Researcher: The target is a PqqD family protein from Pseudooceanicola, possibly a single domain of it. Its sequence is: MPYARSVAGYDLEAHSGGLILRARSGSTEHRLDRVSGLVYTFCDGRTSNCEIAGYLAMILGDAAPGPREMDRIITRLSLLGLVEVQPSASAA

The binder is a nanobody, numbered sequentially along its chain, and it starts as: EVQLVESGGGLVQAGGSLRLSCAASGSISSYIVWGWYRQAPGKQRVVVASIILNDILYYSNSVKGRFTISRDNAKNTVYLQMNSLKPEDTAVYYCWLFLMGRGMYWGQGTQVTVSS

Here is the predicted structure of the unmutated complex.
Amino acid sequence: MPYARSVAGYDLEAHSGGLILRARSGSTEHRLDRVSGLVYTFCDGRTSNCEIAGYLAMILGDAAPGPREMDRIITRLSLLGLVEVQPSASAA
Amino acid sequence: EVQLVESGGGLVQAGGSLRLSCAASGSISSYIVWGWYRQAPGKQRVVVASIILNDILYYSNSVKGRFTISRDNAKNTVYLQMNSLKPEDTAVYYCWLFLMGRGMYWGQGTQVTVSS
């Protein structure tokens, strides 16, 4: 699955160790660790999962996720309803 | 739209200190990364220290305990305090700003040279 686009309706807040996503309506909250939070911020429907992995390598060096971990992170974000996975890039 | 100006580089003896500054011009929104990268002669540009997701500090293993990154929000500036400098810290140091939804910006680089 080469692309993911974040689902609208969340406000983002940094916390120690990662990112909090708070629904603008209702009381839903998701707490993401540092790596998952970074992945989420790149999920704009126009940055491929491969490109996101490249950015994480630049940001985190040796601490960046490998390909299998990257796939697991995207799958988890999708299962939480935070991203929608797409076979091709979104129109700008 | 955003310009980054690094300053504070120079020549210093091993064991010495330098403080790098990176001032951003223009409006700054939420950022994914604002930090420092370096490129030694003949090598690839690698991360040194950064602020991630507006708040989380990251240091490469080679600089932990010696370098400190900090931010002054009023001045739109990040700093890199470099202590206990070693000859292997010699490189061009680049400021990198990656804005949420607006892309990435690099500074022009500032040379740091550490003599033994």

Where does it sit on the target?

Modeller: On a largely hydrophobic helical surface formed by target L38, T41, F42, Y55, M58, I59 and L60, with loops alongside. All structures and binding outcomes here are computed predictions, not measurements.

The binder covers this surface with I32 and V33 from CDR1, I52 and L53 from CDR2, W96, F98, M100 and M104 from CDR3, and framework W106. Its Y37 and Y58 hydrogen bond to the backbone of target M58 and L60, respectively.

Researcher: In the first round, does binding survive F98->V in CDR3 intact?

Modeller: No, it is predicted to weaken. The phenylalanine rests against target F42 and Y55, whereas valine only grazes F42. Valine is probably too short to span this aromatic pair.

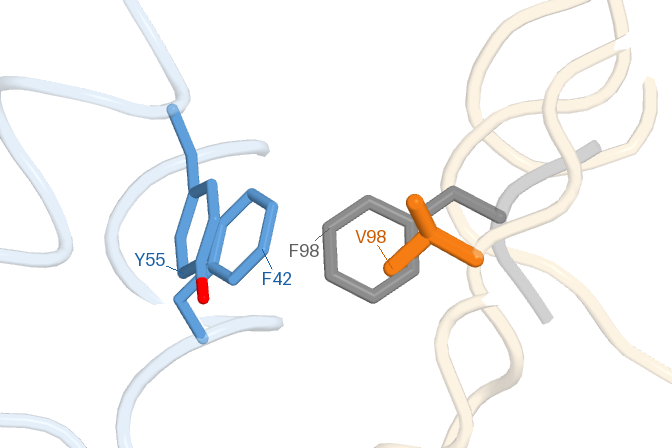
F98->V beside target F42 and Y55, with the old side chain in gray, the new one in orange and target residues in blue. Each close-up shows one of several predicted models, with close polar atoms joined by dashes; the text counts only contacts that most of the models share.

Researcher: How is the thermodynamic favourability of binding affected by D55->W in CDR2?

Modeller: It is predicted to go down. The aspartate sits at the edge of the interface, just brushing target A14. The tryptophan variant cannot be placed reliably, so contacts do not explain the loss.

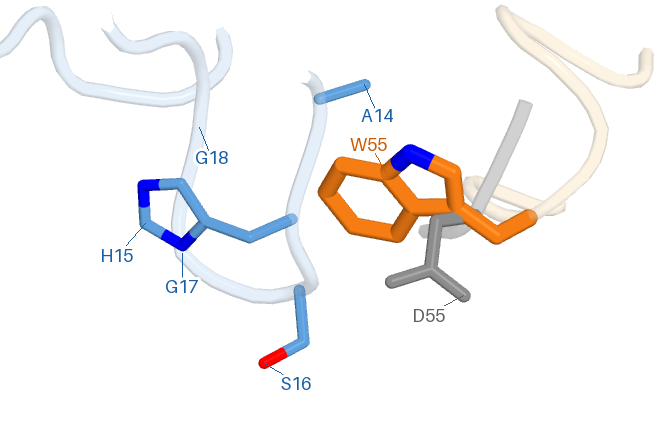
D55->W near the target stretch from A14 to G18.

Researcher: Would Y58->W in CDR2 disrupt binding to the target?

Modeller: Yes, predicted binding is weaker. Tryptophan still touches target L60 and reaches R34, but lacks the tyrosine's hydrogen bond to the L60 backbone. Binder Y37 also loses its bond to target M58. The added packing seems a poor trade for those polar anchors.

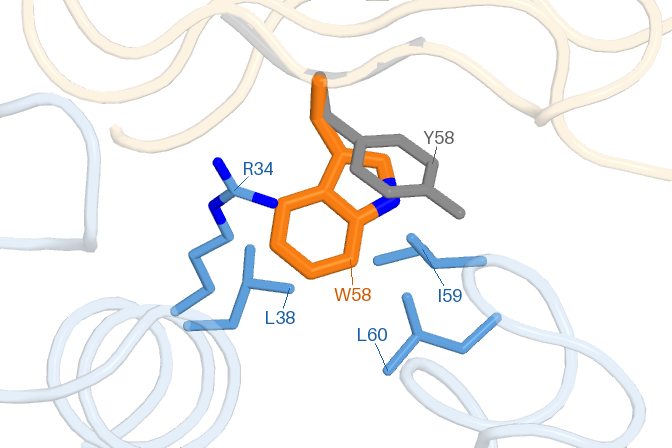
Y58->W near target R34, L38, I59 and L60, with the old binder laid onto the new pose.

Researcher: Does binding hold up under M104->F in CDR3?

Modeller: No, it weakens in the prediction. Methionine lies against target Y55, and phenylalanine touches both Y55 and M58. More contact brings no benefit, perhaps because a rigid ring fits this spot poorly.

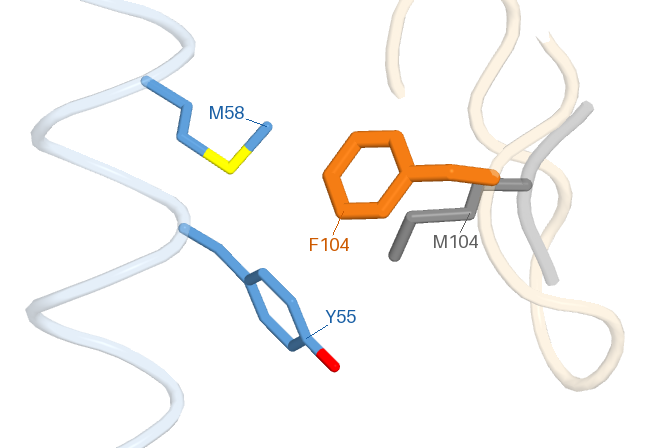
M104->F beside target Y55 and M58.

Researcher: What does S50->T in CDR2 do to the favourability of binding?

Modeller: It is predicted to stay about the same. Threonine's extra methyl group turns a glancing contact with target I59 into packing. However, the binder shifts, losing contacts that include the hydrogen bond from its Y37 to target M58. Gains and losses may cancel, and the starting sequence remains the best design so far.

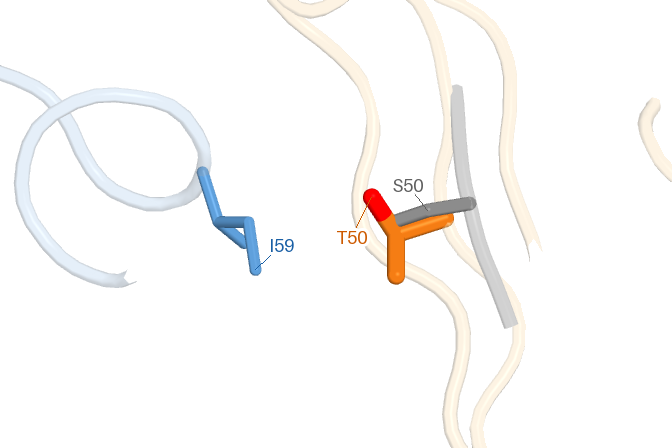
S50->T beside target I59, with the old binder laid onto the new pose.

Researcher: Would M104->Q disrupt binding?

Modeller: No, it enhances predicted binding. Glutamine only brushes target Y55, where methionine lies against it, so contacts alone do not explain the gain. Since phenylalanine fares worse, this position may prefer a flexible polar side chain to a hydrophobic one. Q104 is carried forward in the best design so far.

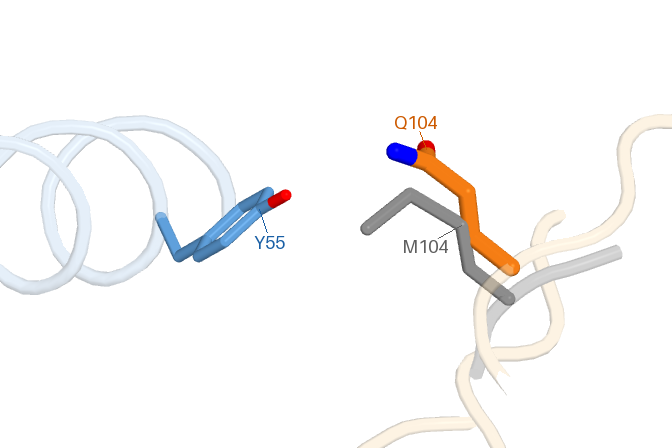
M104->Q beside target Y55.

Researcher: Does binding survive I32->K in CDR1 intact?

Modeller: No, it is expected to weaken. Isoleucine leans on target F42, while lysine finds no lasting contact. The pose moves, and binder L53 leaves target L38. In this design, lysine apparently fails to replace the lost hydrophobic packing.

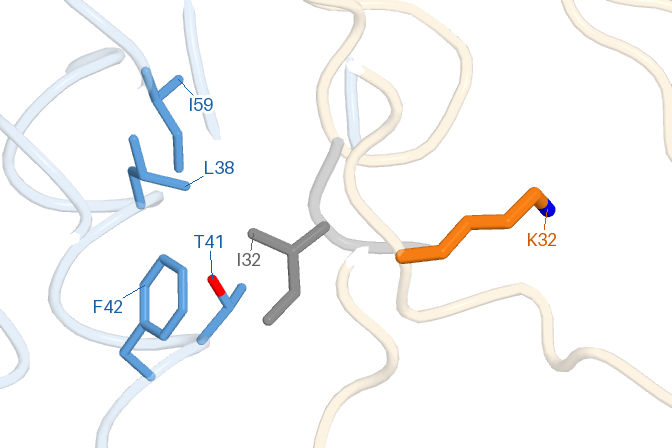
I32->K near target L38, T41, F42 and I59.

Researcher: How is the favourability of binding affected by W34->V in CDR1?

Modeller: It falls sharply in the prediction. Neither residue makes steady contact with the target, so the effect looks indirect. The large tryptophan may support the binding loops from within the nanobody. Consistent with that, contacts rearrange in CDR2 and CDR3, with binder L53 coming off target L38.

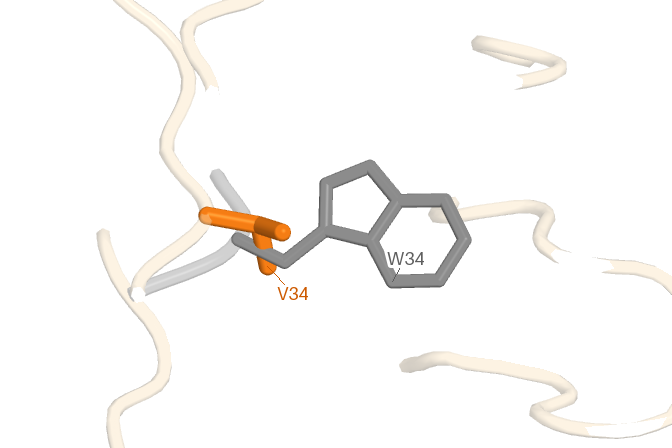
W34->V, with no target residue close enough to be drawn.

Researcher: Would I52->Y in CDR2 disrupt binding?

Modeller: Yes, modelled binding suffers. Isoleucine bridges target L38 and I59. Tyrosine keeps L38 and hydrogen bonds to target T41, but gives up I59. The pose shifts, and neighbouring binder L53 loses target L38 and T41, which suggests that the longer ring displaces it.

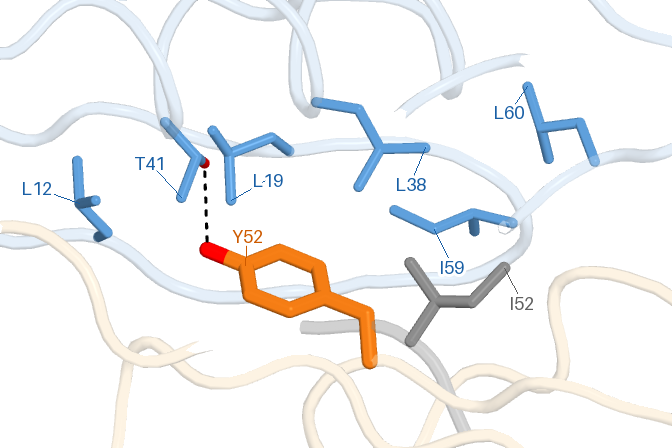
I52->Y among target residues including L38, T41 and I59.

Researcher: Does binding withstand L53->V, next door in CDR2?

Modeller: No, it is predicted to weaken greatly. In the best design so far, leucine nestles against target L19, L38 and T41. Valine meets target A14 instead, in a shifted pose. Hydrophobicity alone seems insufficient without leucine's reach and shape.

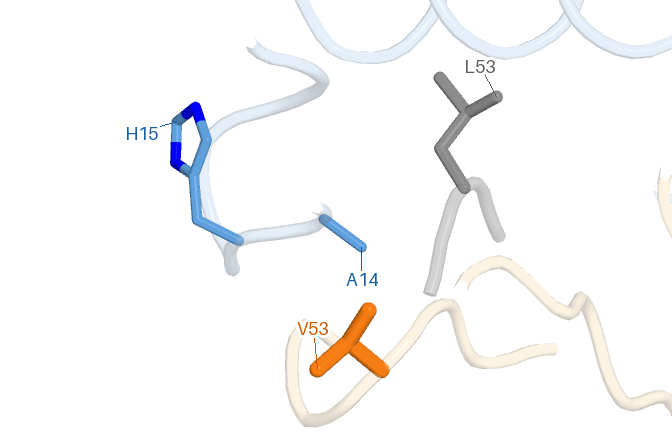
L53->V near target A14 and H15, with the old binder laid onto the new pose.

Researcher: How does L53->K affect the thermodynamic favourability of binding?

Modeller: The computed favourability drops steeply. Lysine scarcely reaches target T41 and loses the leucine's other contacts. Nearby, binder I56 leaves target G18 and R34, and binder Y58 loses its backbone hydrogen bond. A charged tip probably suits this mostly nonpolar patch poorly.

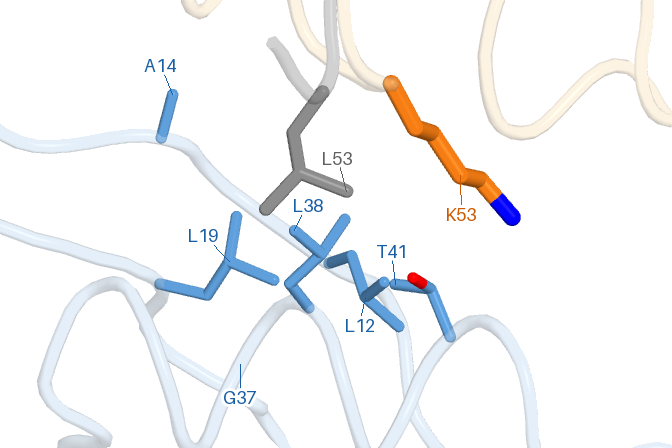
L53->K among target residues including L19, L38 and T41.

Researcher: Would I32->N disrupt binding?

Modeller: Yes, binding is predicted to decline. Asparagine loses the contact with target F42 and finds no stable substitute. As the pose shifts, binder I52 and L53 both come off target L38. A short polar side chain likely offers too little nonpolar surface here.

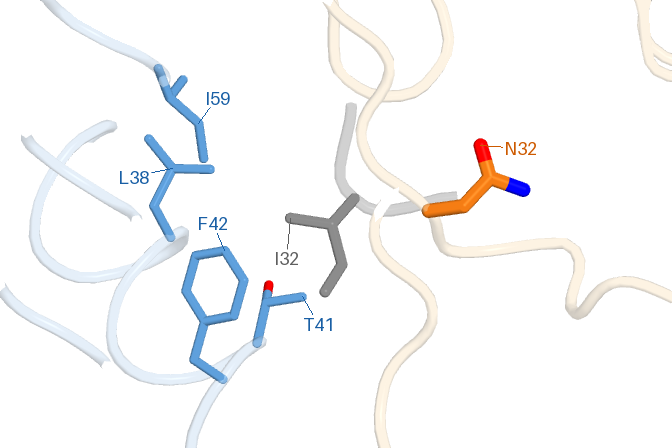
I32->N near target L38, T41, F42 and I59.

Researcher: Does binding survive I32->W intact?

Modeller: No, predicted binding is far weaker. Despite its large nonpolar surface, tryptophan holds neither target F42 nor any other target residue. The binder moves, its I52 losing target I59 and its L53 losing target L38 and T41. The ring may simply be too bulky.

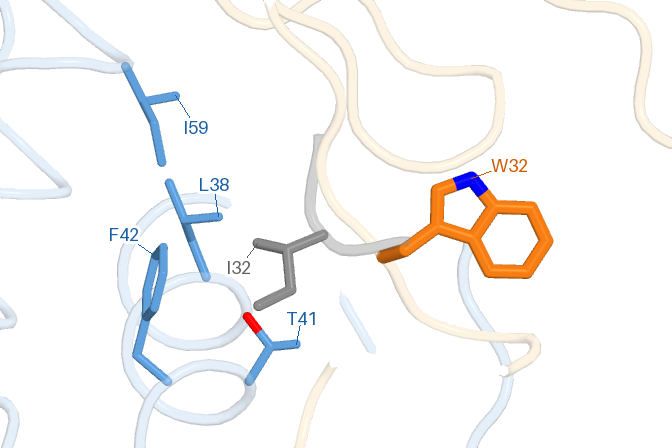
I32->W near target L38, T41, F42 and I59.

Researcher: What happens to the favourability of binding with L53->N?

Modeller: It goes down in the prediction. Asparagine exchanges target L19, L38 and T41 for A14, and the shifted pose also costs binder I32 and I52 their hydrophobic contacts. Asparagine is close to leucine in shape, so its polarity is the likely problem.

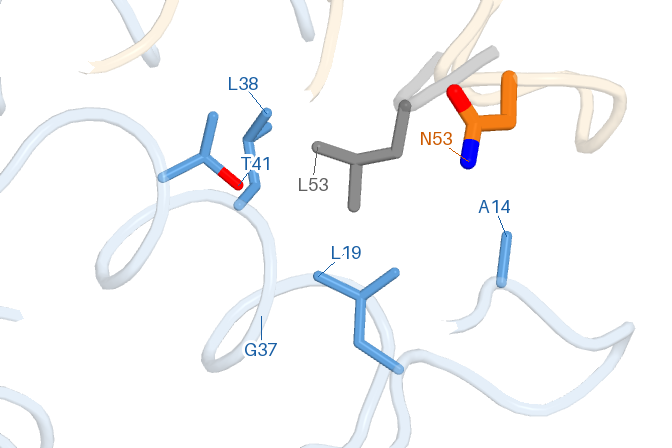
L53->N near target A14, L19, L38 and T41.

Researcher: Would L53->Y disrupt binding?

Modeller: Yes, severely, according to the prediction. Tyrosine touches target A14, G37 and L38 and hydrogen bonds to the L38 backbone, but lacks leucine's contacts with target L19 and T41. The new bond apparently cannot replace that fit, though the contacts do not fully explain so large a loss.

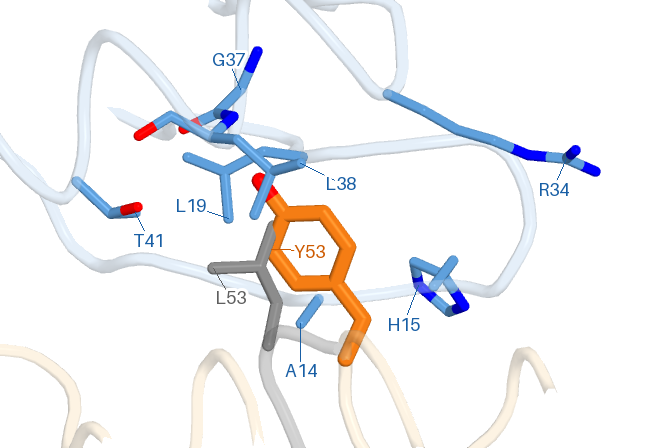
L53->Y among target residues including A14, G37 and L38.

Researcher: Does binding hold up under L53->R?

Modeller: No, it is modelled as weaker. Arginine abandons the leucine's patch and only skims target L12. In the altered pose, binder I52 loses target I59, and binder I56 loses target G18 and R34. As with lysine at this position, a long charged chain seems unable to stand in for leucine.

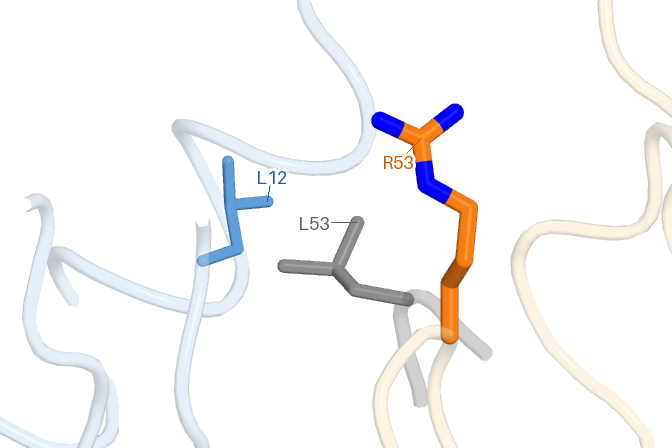
L53->R near target L12, with the old binder laid onto the new pose.

Researcher: How is the favourability of binding affected by W96->I in CDR3?

Modeller: It is predicted to fall a long way. Tryptophan lies across target M58 and I59. The isoleucine variant has no dependable pose, so its contacts are unknown, but a smaller side chain plausibly cannot cover the same hydrophobic surface.

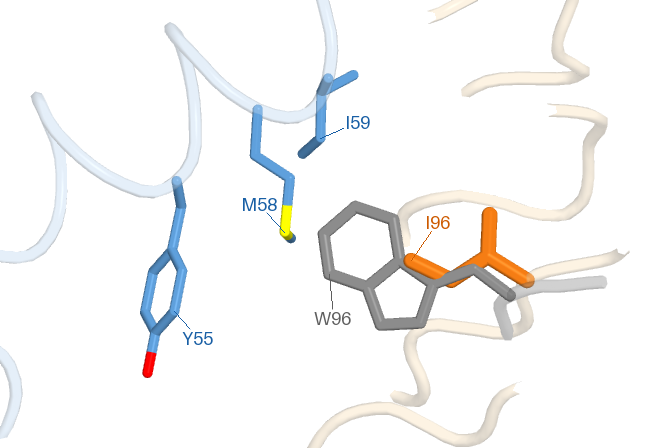
W96->I near target Y55, M58 and I59.

Researcher: Would F98->L disrupt binding?

Modeller: No, it is predicted to enhance binding. Leucine keeps the contacts with target F42 and Y55, so reach seems to matter more than aromaticity. Binder R102 also gains a salt bridge to target D44, plus packing and a backbone hydrogen bond with target F42, which may contribute.

Binder W96 loses target I59, as it does with F98->V, so that loss cannot explain the opposite outcomes. L98 joins Q104 in the best design so far.

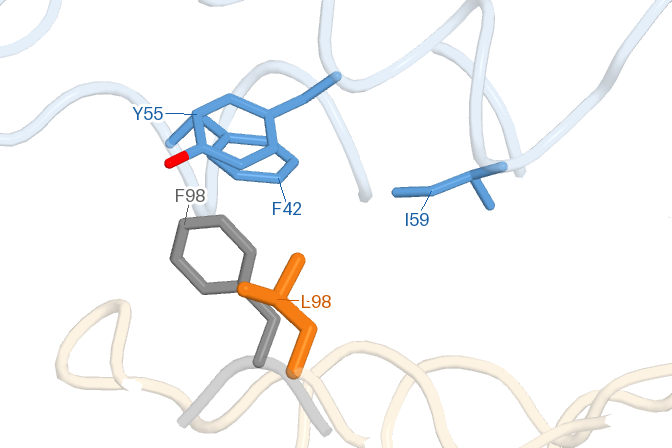
F98->L beside target F42, Y55 and I59.

Researcher: With L98 in place, does binding survive I32->K intact?

Modeller: Yes, and it improves in the prediction, so K32 is kept. Where isoleucine touches target F42, lysine now lies along target L38, T41 and F42, presumably using the hydrocarbon part of its chain. Binder D55 gains contact with target H15 and a hydrogen bond to the S16 backbone, and binder W96 regains target I59. Some contacts go, including binder L53 with target T41 and the backbone hydrogen bond from binder R102.

The only sequence difference from the earlier I32->K round is L98. Positions 32 and 98 both meet target F42, so the smaller leucine may allow an arrangement in which lysine fits.

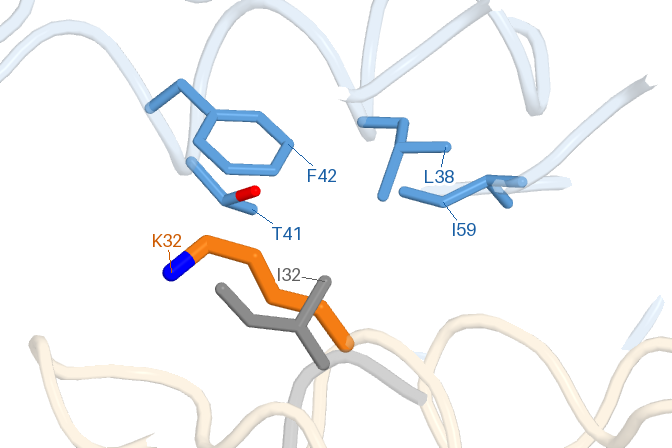
I32->K near target L38, T41, F42 and I59.

Researcher: Which design is best overall?

Modeller: The one carrying M104->Q + F98->L + I32->K. It is predicted to bind far better than the start, with a confidently modelled interface in which its Q104 hydrogen bonds to target Y55. Its sequence is: EVQLVESGGGLVQAGGSLRLSCAASGSISSYKVWGWYRQAPGKQRVVVASIILNDILYYSNSVKGRFTISRDNAKNTVYLQMNSLKPEDTAVYYCWLLLMGRGQYWGQGTQVTVSS

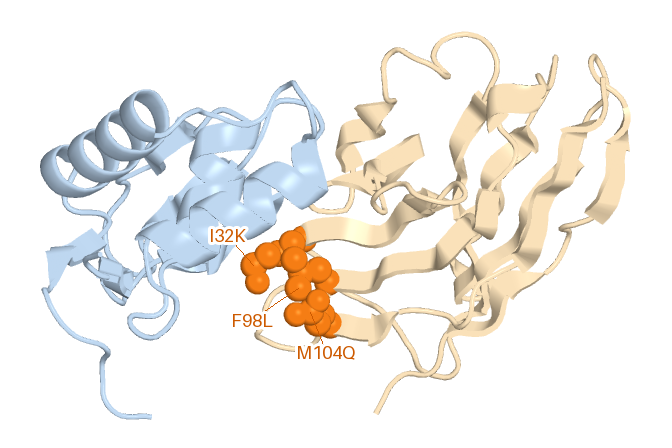
The whole final complex, with the target in pale blue, the binder in pale orange and the side chains that differ from the start as orange spheres.

Researcher: What does this target want from a binder?

Modeller: The predictions favour closely sized hydrophobic side chains over its helices: binder I52 bridging target L38 and I59, binder L53 on target L38, the broad ring of binder W96 over target M58 and I59, and binder L98 on target F42. Binder position 32 seems to need a nonpolar stretch of modest bulk, which lysine supplies alongside L98 but not F98.

Around that core they favour polar contacts: binder Y37, Y58 and D55 bonding to the target backbone, binder R102 pairing with target D44, and binder Q104 beside target Y55. They also favour keeping binder W34, although it makes no steady contact.

They disfavour larger rings at binder positions 32, 52, 55, 58 and 104, asparagine at 32, shrinking 96 to isoleucine or 98 to valine, and every tested departure from leucine at 53. Extra contacts alone do not assure better predicted binding, and a replacement's value can reverse when a nearby residue changes.